# Nanobody recognition of an Actinomycetes cupin domain at a tryptophan-lined strand face

A tryptophan sits on a β-strand of this target, with isoleucine, phenylalanine and tyrosine side chains close by. Together they form a greasy, aromatic patch, bordered by loops that carry prolines, a histidine and several acidic residues. The target is a cupin domain-containing protein from Actinomycetes, and the binder is a nanobody (VHH).

All structures here are computer models, and whether each mutation helps or hurts binding is likewise a computed prediction that no experiment has tested.

Target sequence: MALSGNPVLKFDLAYLNSLDIPHVRPEEAPPHVRIFGSPRIGLLHVAGPSDGAGFVAIWTADRDGFDYTEIPEAEAALVLDGVLRLTPSGGDSVDILAGQGYRLPAGWSGRVEAVEPVRKVYFLLD

Starting nanobody: QVQLVESGGGLVQAGDSLRLSCAASGLTVSNYAMGWFRQAPGREREFVASIYGPFLTYYGTDSVKGRFAISRDNAKNTMYLQMNSLKPEDTAVYYCAAAFLFFSIRNPDYWGQGTQVTVSS

Folding the sequences together gives this model.
């Protein structure tokens, strides 16, 4: 169903939990995103500029995660629930708990792991 | 091996409509942001339209938004660009592009080879 006109899209945890969101399969990820294990990923885009740059999204993962090689855009995020572990290549891991956020610069490499089922809002920055 | 193959281009007159198709293999279009770009001779490639999931569409200019419509058929693994009320300034090579859903269509992971659209006055 397409949204038209000038709508407001409201969402909460109950709405997100009711969605049958397609998951990303490991064999279809591009080379700079290596999925490990069997994460079930949810993604809901909530906003983006008209020129195709950046966006804001709700992202979920229940387990496992990804190895990134030089992400193409900077990312900022706020973890809404669960625990996300970030391990920069060559560095120590950092756990991001509910109510905490993080920023990754463009070009960042490392592991992103759902230590507990995680929900975050994130923003691609340019 | 990922391939994006555009089709549906051609020579038309001003006021005509065309529908471009982008058939994907090696990826599932619902796992990717999909988009159209175009490049006229002597100009930089410019963003035309993108689709994120079933509802979110973006258009590069107000002129395009009122005349063009991007859509997707997941069963056929194909994206479309319906172009109405074509103008000579729409003449360009049109490219299909795909970016993994975590990232922006401005940094696509894959490009098609393009299809020529020529609109005569």
């Amino acid at each position: 169903m397409a949204l038209s006109g000038n709508p407001v899209l409201k969402f909460d945890l109950a709405y997100l939990n009711s969605l049958d969101i397609p998951h990303v399969r490991p064999e279809e990820a591009p080379p700079h995103v290596r999925i490990f294990g069997s994460p079930r990923i949810g993604l809901l885009h909530v906003a983006g500029p008209s020129d195709g740059a950046g966006f804001v999204a709700i992202w979920t993962a229940d387990r496992d995660g990804f190895d990134y090689t030089e992400i193409p855009e900077a990312e900022a995020a706020l973890v809404l629930d669960g625990v996300l572990r970030l391990t920069p290549s060559g560095g120590d891991s950092v756990d991001i708990l509910a109510g905490q956020g993080y920023r990754l610069p463009a070009g960042w490499s490392g592991r992103v792991e759902a230590v507990e089922p995680v929900r975050k809002v994130y923003f691609l920055l340019d | 091996q990922v391939q994006l193959v555009e089709s549906g281009g051609g020579l038309v007159q001003a006021g005509d409509s065309l529908r471009l198709s982008c058939a994907a293999s090696g990826l599932t279009v619902s796992n990717y942001a999909m988009g159209w770009f175009r490049q006229a001779p002597g100009r930089e490639r410019e963003f035309v339209a993108s689709i994120y999931g079933p509802f979110l569409t973006y258009y590069g200019t107000d002129s395009v938004k009122g005349r063009f419509a991007i859509s997707r058929d997941n069963a056929k693994n194909t994206m479309y660009l319906q172009m109405n009320s074509l103008k000579p300034e729409d003449t360009a090579v049109y490219y299909c592009a795909a970016a993994f859903l975590f990232f922006s269509i401005r940094n696509p992971d894959y490009w098609g080879q393009g299809t020529q659209v020529t609109v005569s006055s």

Residues are numbered sequentially along each chain, so the nanobody numbers do not follow an antibody scheme.

The tryptophan is target W59. In the starting model, CDR3 residue F102 of the binder packs against it and against target I41, F66 and Y68. On either side, binder F100 covers target A29, P30 and V33, while binder F103 lies over target H32, V33, Y68, I71 and P72. CDR2 approaches target H45 and the loop from G48 to S50. CDR1 sits by target E28.

Each round applies one or two mutations to the template, the best design so far.

## Round 1: S104D

S104 is in CDR3, beside the three phenylalanines. Its side chain hydrogen-bonds to the backbone of target G52, and its own backbone bonds to target E73.

The mutation is superior by the score, a plain predicted gain, and S104D joins the template. D104 keeps the backbone bond to E73 and now packs on target F55, but its negative charge lies close to that of E73. The pose also shifts: binder Y32 gives up its bond to the backbone of E28 and packs on target A29 and P30. The contacts don't clearly explain the gain, since a like charge near E73 should, if anything, count against it.

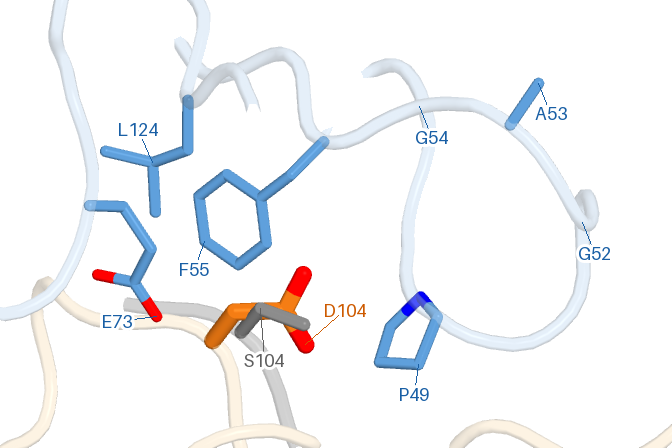
S104D in close-up, with the old side chain in gray, the new one in orange, and target residues including G52, F55 and E73 in blue. Each close-up shows one of several predicted models, with close polar atoms joined by dashes; only those that persist from model to model count as bonds in the text.

## Round 2: Y58F and F102Y

Y58, in CDR2, hydrogen-bonds to target H45 and packs on H45, G48 and P49. F102, in CDR3, packs on target I41, W59 and F66, and its backbone bonds to Y122. One mutation removes a hydroxyl and the other adds one.

The pair is strongly inferior by the score, and the template is unchanged. The model gives no trustworthy placement for either new side chain. A likely reason is polarity: F58 cannot make the side-chain bond to H45, and Y102 brings a hydroxyl to a greasy patch. The two effects can't be separated here.

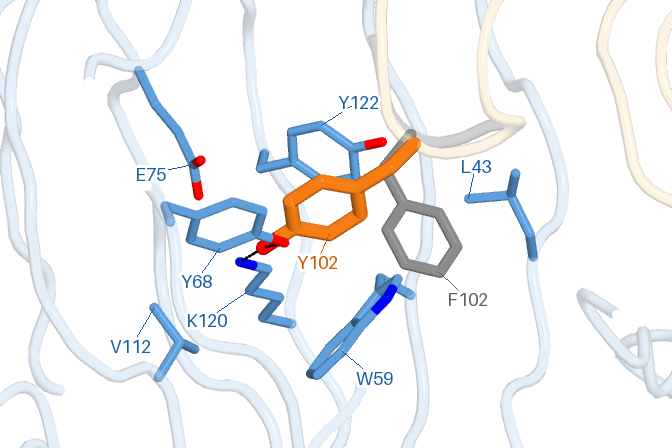
F102Y in close-up, with target residues including W59, Y68 and Y122.

## Round 3: F100R and F103R

Both positions are CDR3 phenylalanines. F100 packs on target A29, P30, V33 and F66; F103 packs on Y68, I71 and P72. Arginine replaces each aromatic ring with a long, positively charged chain.

The double mutation is predicted to destabilize the complex by a wide margin, so it is not kept. Neither arginine settles into a reliable position. The likely cause is that two charges replace two rings on a largely nonpolar surface.

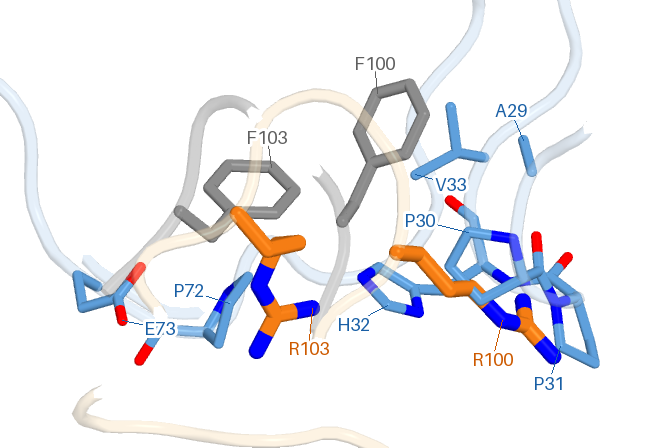
F103R and F100R laid onto the earlier design's pose, with target residues including A29, P30, V33 and E73.

## Round 4: F103R

Here F103R is tried alone, with F100 intact. F103 still starts from its packing on target Y68, I71 and P72, and acidic residues lie nearby.

This is a predicted loss, plain but smaller than that of the double mutation, and the template stands. R103 forms salt bridges with target E73 and E75 and bonds to the backbone of E73. Those charge pairs probably don't repay the lost aromatic packing. Comparison with the previous round suggests that F100R adds a penalty of its own.

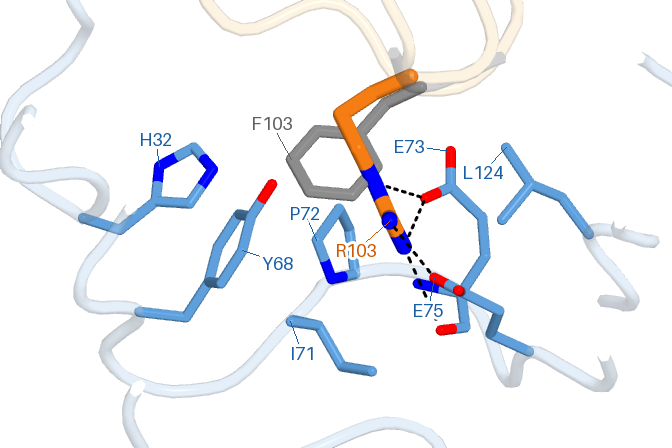
F103R in close-up, with target residues including Y68, I71, P72, E73 and E75.

## Round 5: S50G

S50 is a CDR2 residue at the edge of the interface, with only slight contact with target P49. Glycine removes its small polar side chain.

The result is inferior by the score, and S50 stays in the template. G50 makes no lasting contact with the target. So little contact is lost that the interface doesn't explain the outcome.

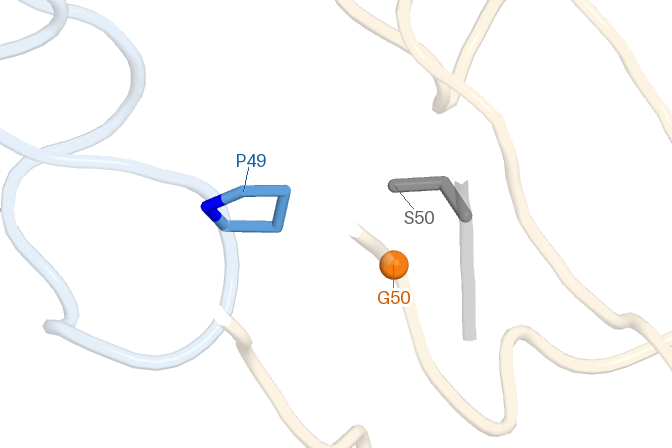
S50G in close-up, with target residue P49.

## Round 6: F102W

F102 is the binder residue that meets target W59, along with I41 and F66, while its backbone bonds to Y122. Tryptophan keeps the aromatic character but is larger.

The mutation is predicted to destabilize the complex, a plain loss, and F102 is retained. W102 keeps its backbone bond and touches more of the target than before, adding V33, I35 and L43. Around it, binder Y32 leaves A29 and P30 and returns to the backbone of E28. Perhaps the larger ring system fits only by disturbing its neighbors; more contact is not a better score here.

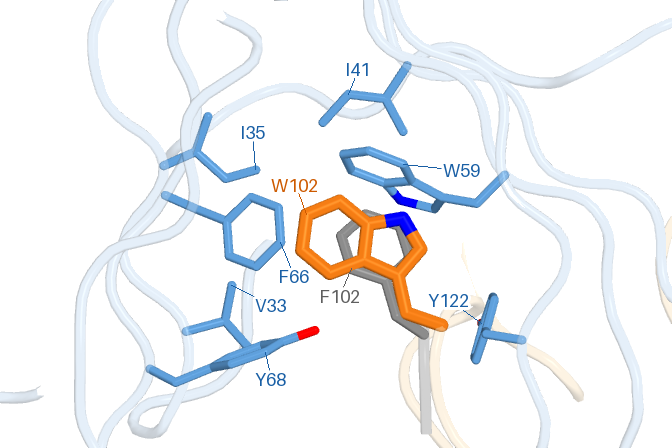
F102W in close-up, with target residues including V33, I41, W59, F66 and Y122.

## Round 7: Y32V and Y58Q

Y32, in CDR1, packs on target A29 and P30. Y58, in CDR2, bonds to H45 and packs on H45, G48 and P49. Both mutations remove an aromatic ring: valine is smaller and greasy, glutamine is polar.

The pair is far inferior by the score, and neither mutation is carried forward. The model can't place either new side chain with confidence. Loss of two aromatic contacts is the probable reason, though the round doesn't show which matters more.

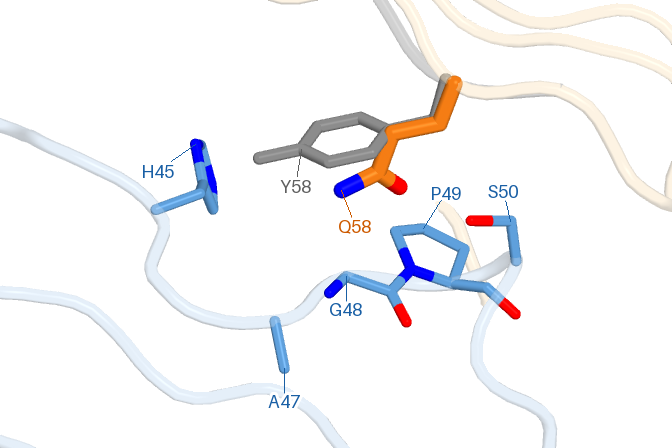
Y58Q laid onto the earlier design's pose, with target residues including H45, G48 and P49.

## Round 8: F103I

F103 packs on target Y68, I71 and P72. Isoleucine stays greasy but has no ring.

The predicted loss is large, and the template keeps F103. I103 has no dependable position in the model. This suggests that hydrophobicity alone is not enough at position 103, and that the size or flat shape of the aromatic ring matters too.

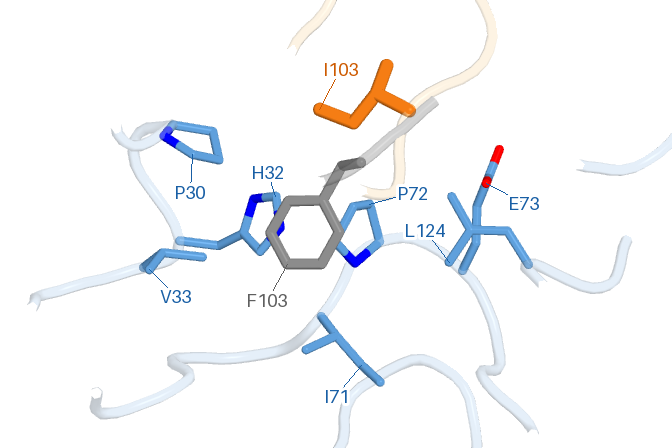
F103I in close-up, with target residues including H32, V33, I71 and P72.

## Round 9: Y32F

Y32 packs on target A29 and P30 from CDR1. Phenylalanine keeps the ring and drops the hydroxyl.

By the score, this mutation is neutral: the two designs are practically level, and Y32 remains. F32 still packs on A29 and P30, and also touches E28. The ring probably does most of the work here, with the hydroxyl adding little in this pose.

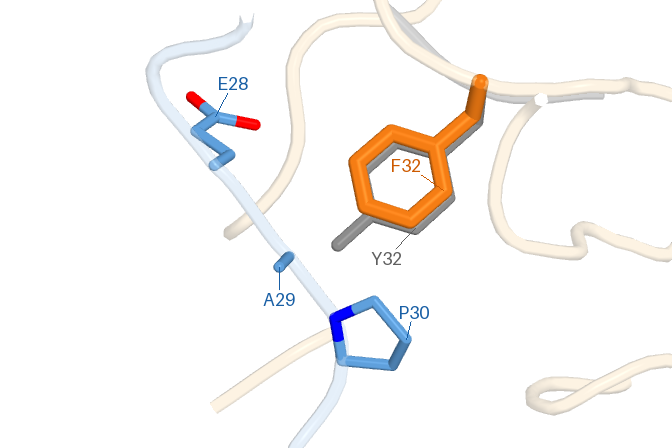
Y32F in close-up, with target residues E28, A29 and P30.

## Round 10: S50L and F55Y

S50 has slight contact with target P49. The binder's F55, also in CDR2, packs on target P22, V24 and L43. Leucine adds greasy bulk at the first position; tyrosine adds a hydroxyl at the second.

The combination is predicted to destabilize the complex severely, and the template is unchanged. Neither new side chain has a position the model supports. The hydroxyl may suit the greasy surroundings of F55 poorly, but this round can't divide the loss between the two mutations.

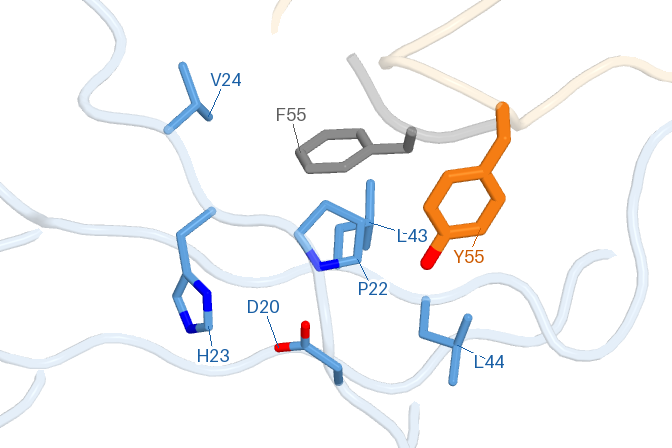
F55Y laid onto the earlier design's pose, with target residues including P22, V24 and L43.

## Round 11: P54I and Y58W

P54 lies near the tip of CDR2 and only grazes target P22 and V24. Y58 bonds to H45 and packs on H45, G48 and P49.

The score barely moves: the pair is neither superior nor inferior, and it is not adopted. I54 now packs on target P22, H23 and V24, while W58 holds no lasting contact. One reading is that new greasy contact at 54 offsets what is lost at 58, but the mutations aren't tested apart.

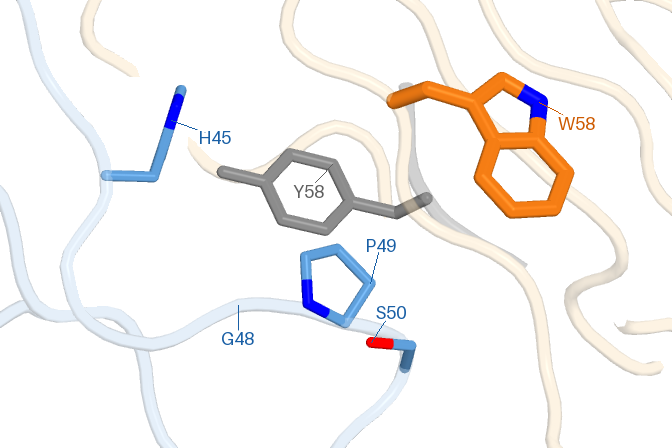
Y58W in close-up, with target residues H45, G48, P49 and S50.

## Round 12: F55Y

This round tries the binder's F55Y without a change at position 50. F55 begins with contacts to target P22, V24 and L43.

Alone, the mutation is inferior by the score, though less severely than when paired with S50L, and F55 stays. Y55 keeps only P22. The added hydroxyl probably fits poorly against V24 and L43, both nonpolar. The comparison also implies that S50L adds to the loss.

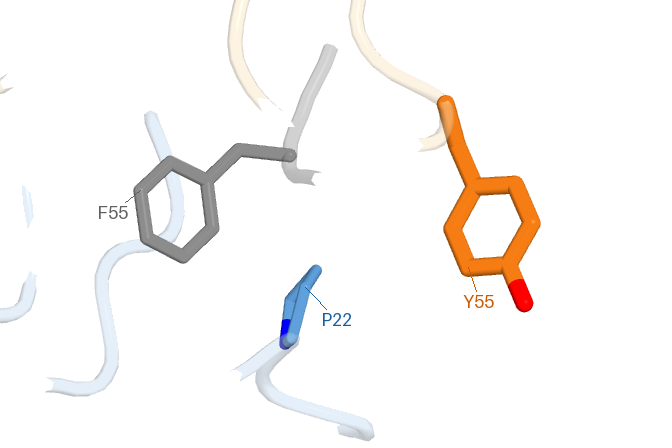
F55Y in close-up, with the old binder laid onto the new pose and target residue P22.

## Round 13: F102L and F103R

F102 packs on target I41, W59 and F66, with a backbone bond to Y122. F103 packs on Y68, I71 and P72. Leucine keeps position 102 greasy without a ring, and arginine brings charge to 103.

A large predicted loss follows, and both phenylalanines remain. The model settles on no clear placement for either replacement. Because F103R alone costs less, F102L appears to add a penalty, plausibly through the loss of aromatic packing around W59.

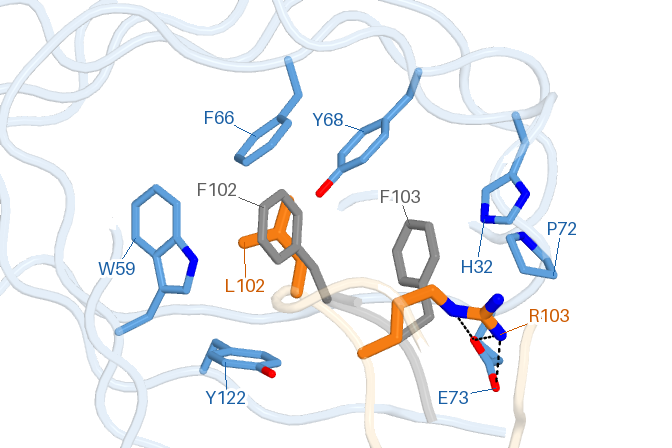
F102L and F103R in close-up, with target residues including W59, F66, Y68 and E73.

## Round 14: Y52D and L101Y

Y52, in CDR2, packs on target H45, P49 and F55. L101, in CDR3, lightly touches V24 and L43. Aspartate is small and charged; tyrosine is larger than leucine and aromatic.

The double mutation is strongly inferior by the score and is dropped. D52 bonds to H45 but loses P49 and F55, while Y101 packs on V24 and L43. The missing ring at 52 is a plausible cause, but the contribution of L101Y is unknown.

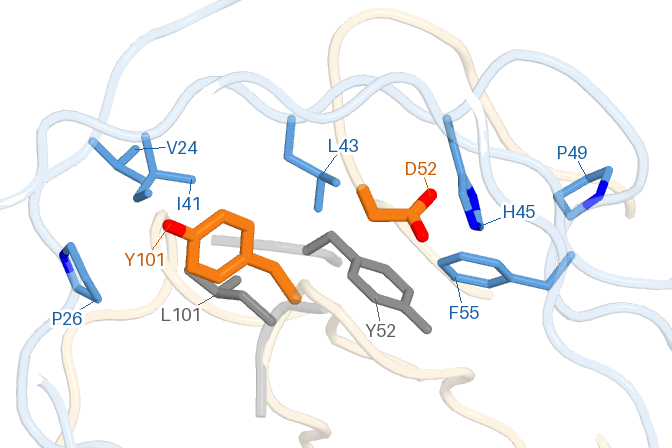
L101Y and Y52D in close-up, with target residues including V24, L43, H45, P49 and F55.

## Round 15: F102S

F102 sits against target I41, W59 and F66. Serine replaces its ring with a small polar group.

The predicted loss is large, and the template doesn't change. S102 bonds to W59 and keeps the backbone bond to Y122, but the greasy packing is gone and the pose shifts. One hydrogen bond is probably poor compensation for a whole aromatic side chain.

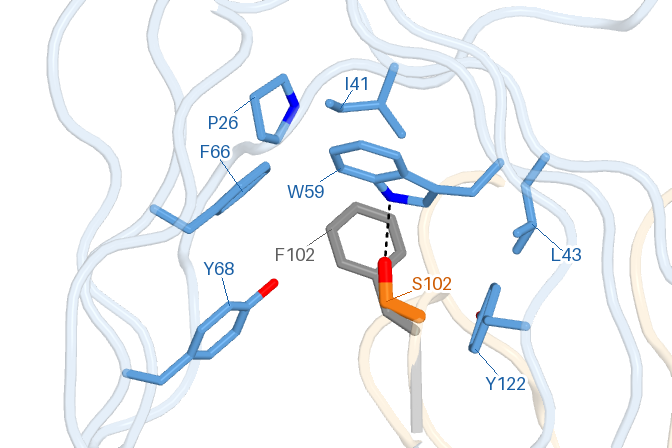
F102S in close-up, with target residues including I41, W59, F66 and Y122.

## Round 16: Y32D

Y32 packs on target A29 and P30, next to the acidic E28. Aspartate removes the ring and introduces a negative charge.

This mutation is predicted to destabilize the complex strongly, so Y32 is kept. D32 has no well-defined place in the model. Losing the ring and bringing a like charge near E28 would both be expected to hurt.

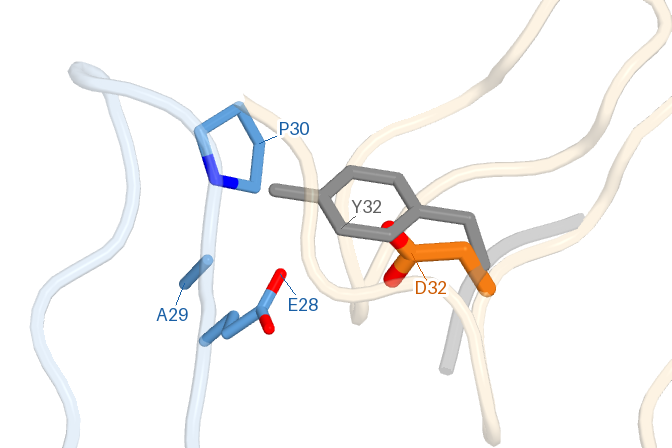
Y32D laid onto the earlier design's pose, with target residues E28, A29 and P30.

## Round 17: L56N and Y59L

L56, in CDR2, packs on target H45. Y59 has only marginal contact with target S50. Asparagine makes position 56 polar, while leucine makes 59 smaller and greasier.

The pair is superior by the score, a plain predicted gain, and both mutations enter the template. N56 still packs on H45 and now hydrogen-bonds to it; L59 touches S50 as lightly as before. The new bond is a reasonable explanation, but the share due to Y59L is unresolved.

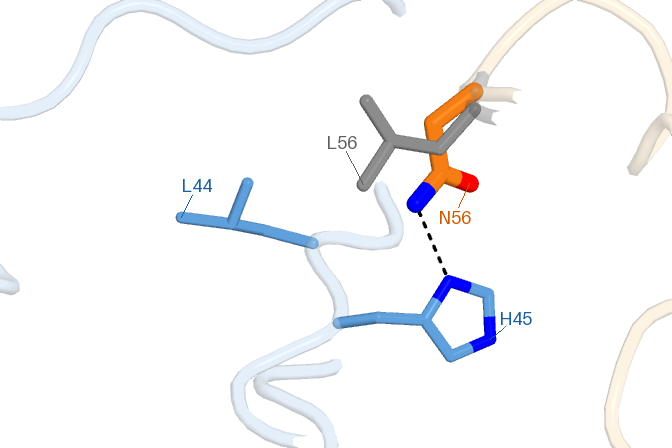
L56N in close-up, with target residues L44 and H45.

## Round 18: F100Y and F103N

F100 packs on target A29, P30, V33 and F66. F103 packs on H32, Y68, I71 and P72. Tyrosine adds a hydroxyl at 100, and asparagine replaces the ring at 103 with a short polar side chain.

The pair is far inferior by the score, and the template stands. The binder adopts a different pose: Y100 packs on H45 and V46, while N103 packs on A47 and bonds to the backbone of G48. Losing the ring at 103 probably contributes, but the effect of F100Y can't be isolated.

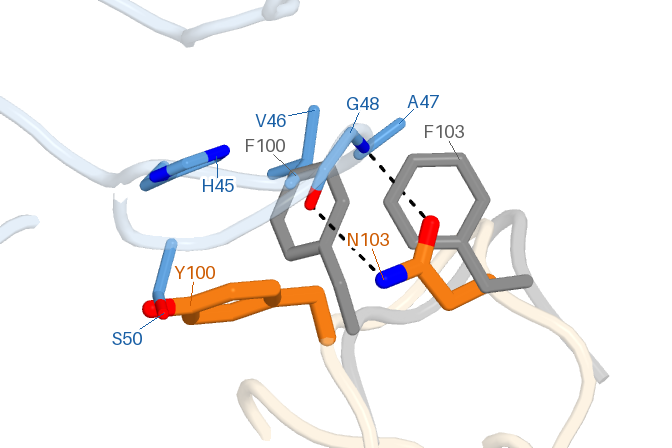
F100Y and F103N in close-up, with the old binder laid onto the new pose and target residues including H45, V46, A47 and G48.

## Final design

The overall best design is the template from round 17, which carries S104D, L56N and Y59L. It is superior to the starting nanobody by the score, and its modelled interface is held with moderate confidence.

Final nanobody: QVQLVESGGGLVQAGDSLRLSCAASGLTVSNYAMGWFRQAPGREREFVASIYGPFNTYLGTDSVKGRFAISRDNAKNTMYLQMNSLKPEDTAVYYCAAAFLFFDIRNPDYWGQGTQVTVSS

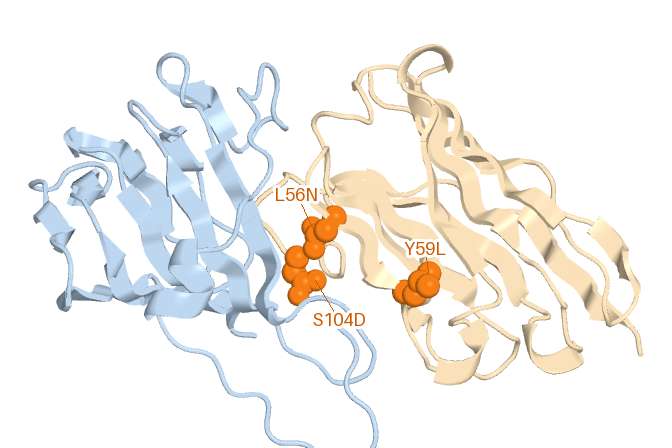
The whole final complex, with the target in pale blue, the binder in pale orange, and the side chains that differ from the start as orange spheres.

## What this target wants from a binder

The predictions favor an aromatic CDR3 core. At 102, phenylalanine facing target I41, W59 and F66 scores better than tryptophan or serine alone, and the paired tests with tyrosine and leucine also do badly. At 103, phenylalanine is preferred over isoleucine and arginine; salt bridges to E73 and E75 don't rescue the arginine. Position 100 also appears to favor phenylalanine over arginine, while tyrosine there remains unresolved.

In CDR1, an aromatic ring at 32 suits target A29 and P30. Tyrosine and phenylalanine are about equal, whereas aspartate is strongly disfavored.

In CDR2, phenylalanine at 55 is favored over tyrosine beside target P22, V24 and L43. Asparagine at 56 is promising because it can bond to H45, though it is tested only together with Y59L. Tyrosine at 52 and 58 makes sensible contacts, but every test of those positions includes a second mutation. Serine at 50 is worth keeping, even though its contacts don't show why.

Aspartate at 104 is favored without a clear explanation, so it is weak support for adding negative charge near E73. The main things to avoid are polar or charged replacements in the aromatic core, and the assumption that a larger side chain or an extra hydrogen bond must improve the predicted fit.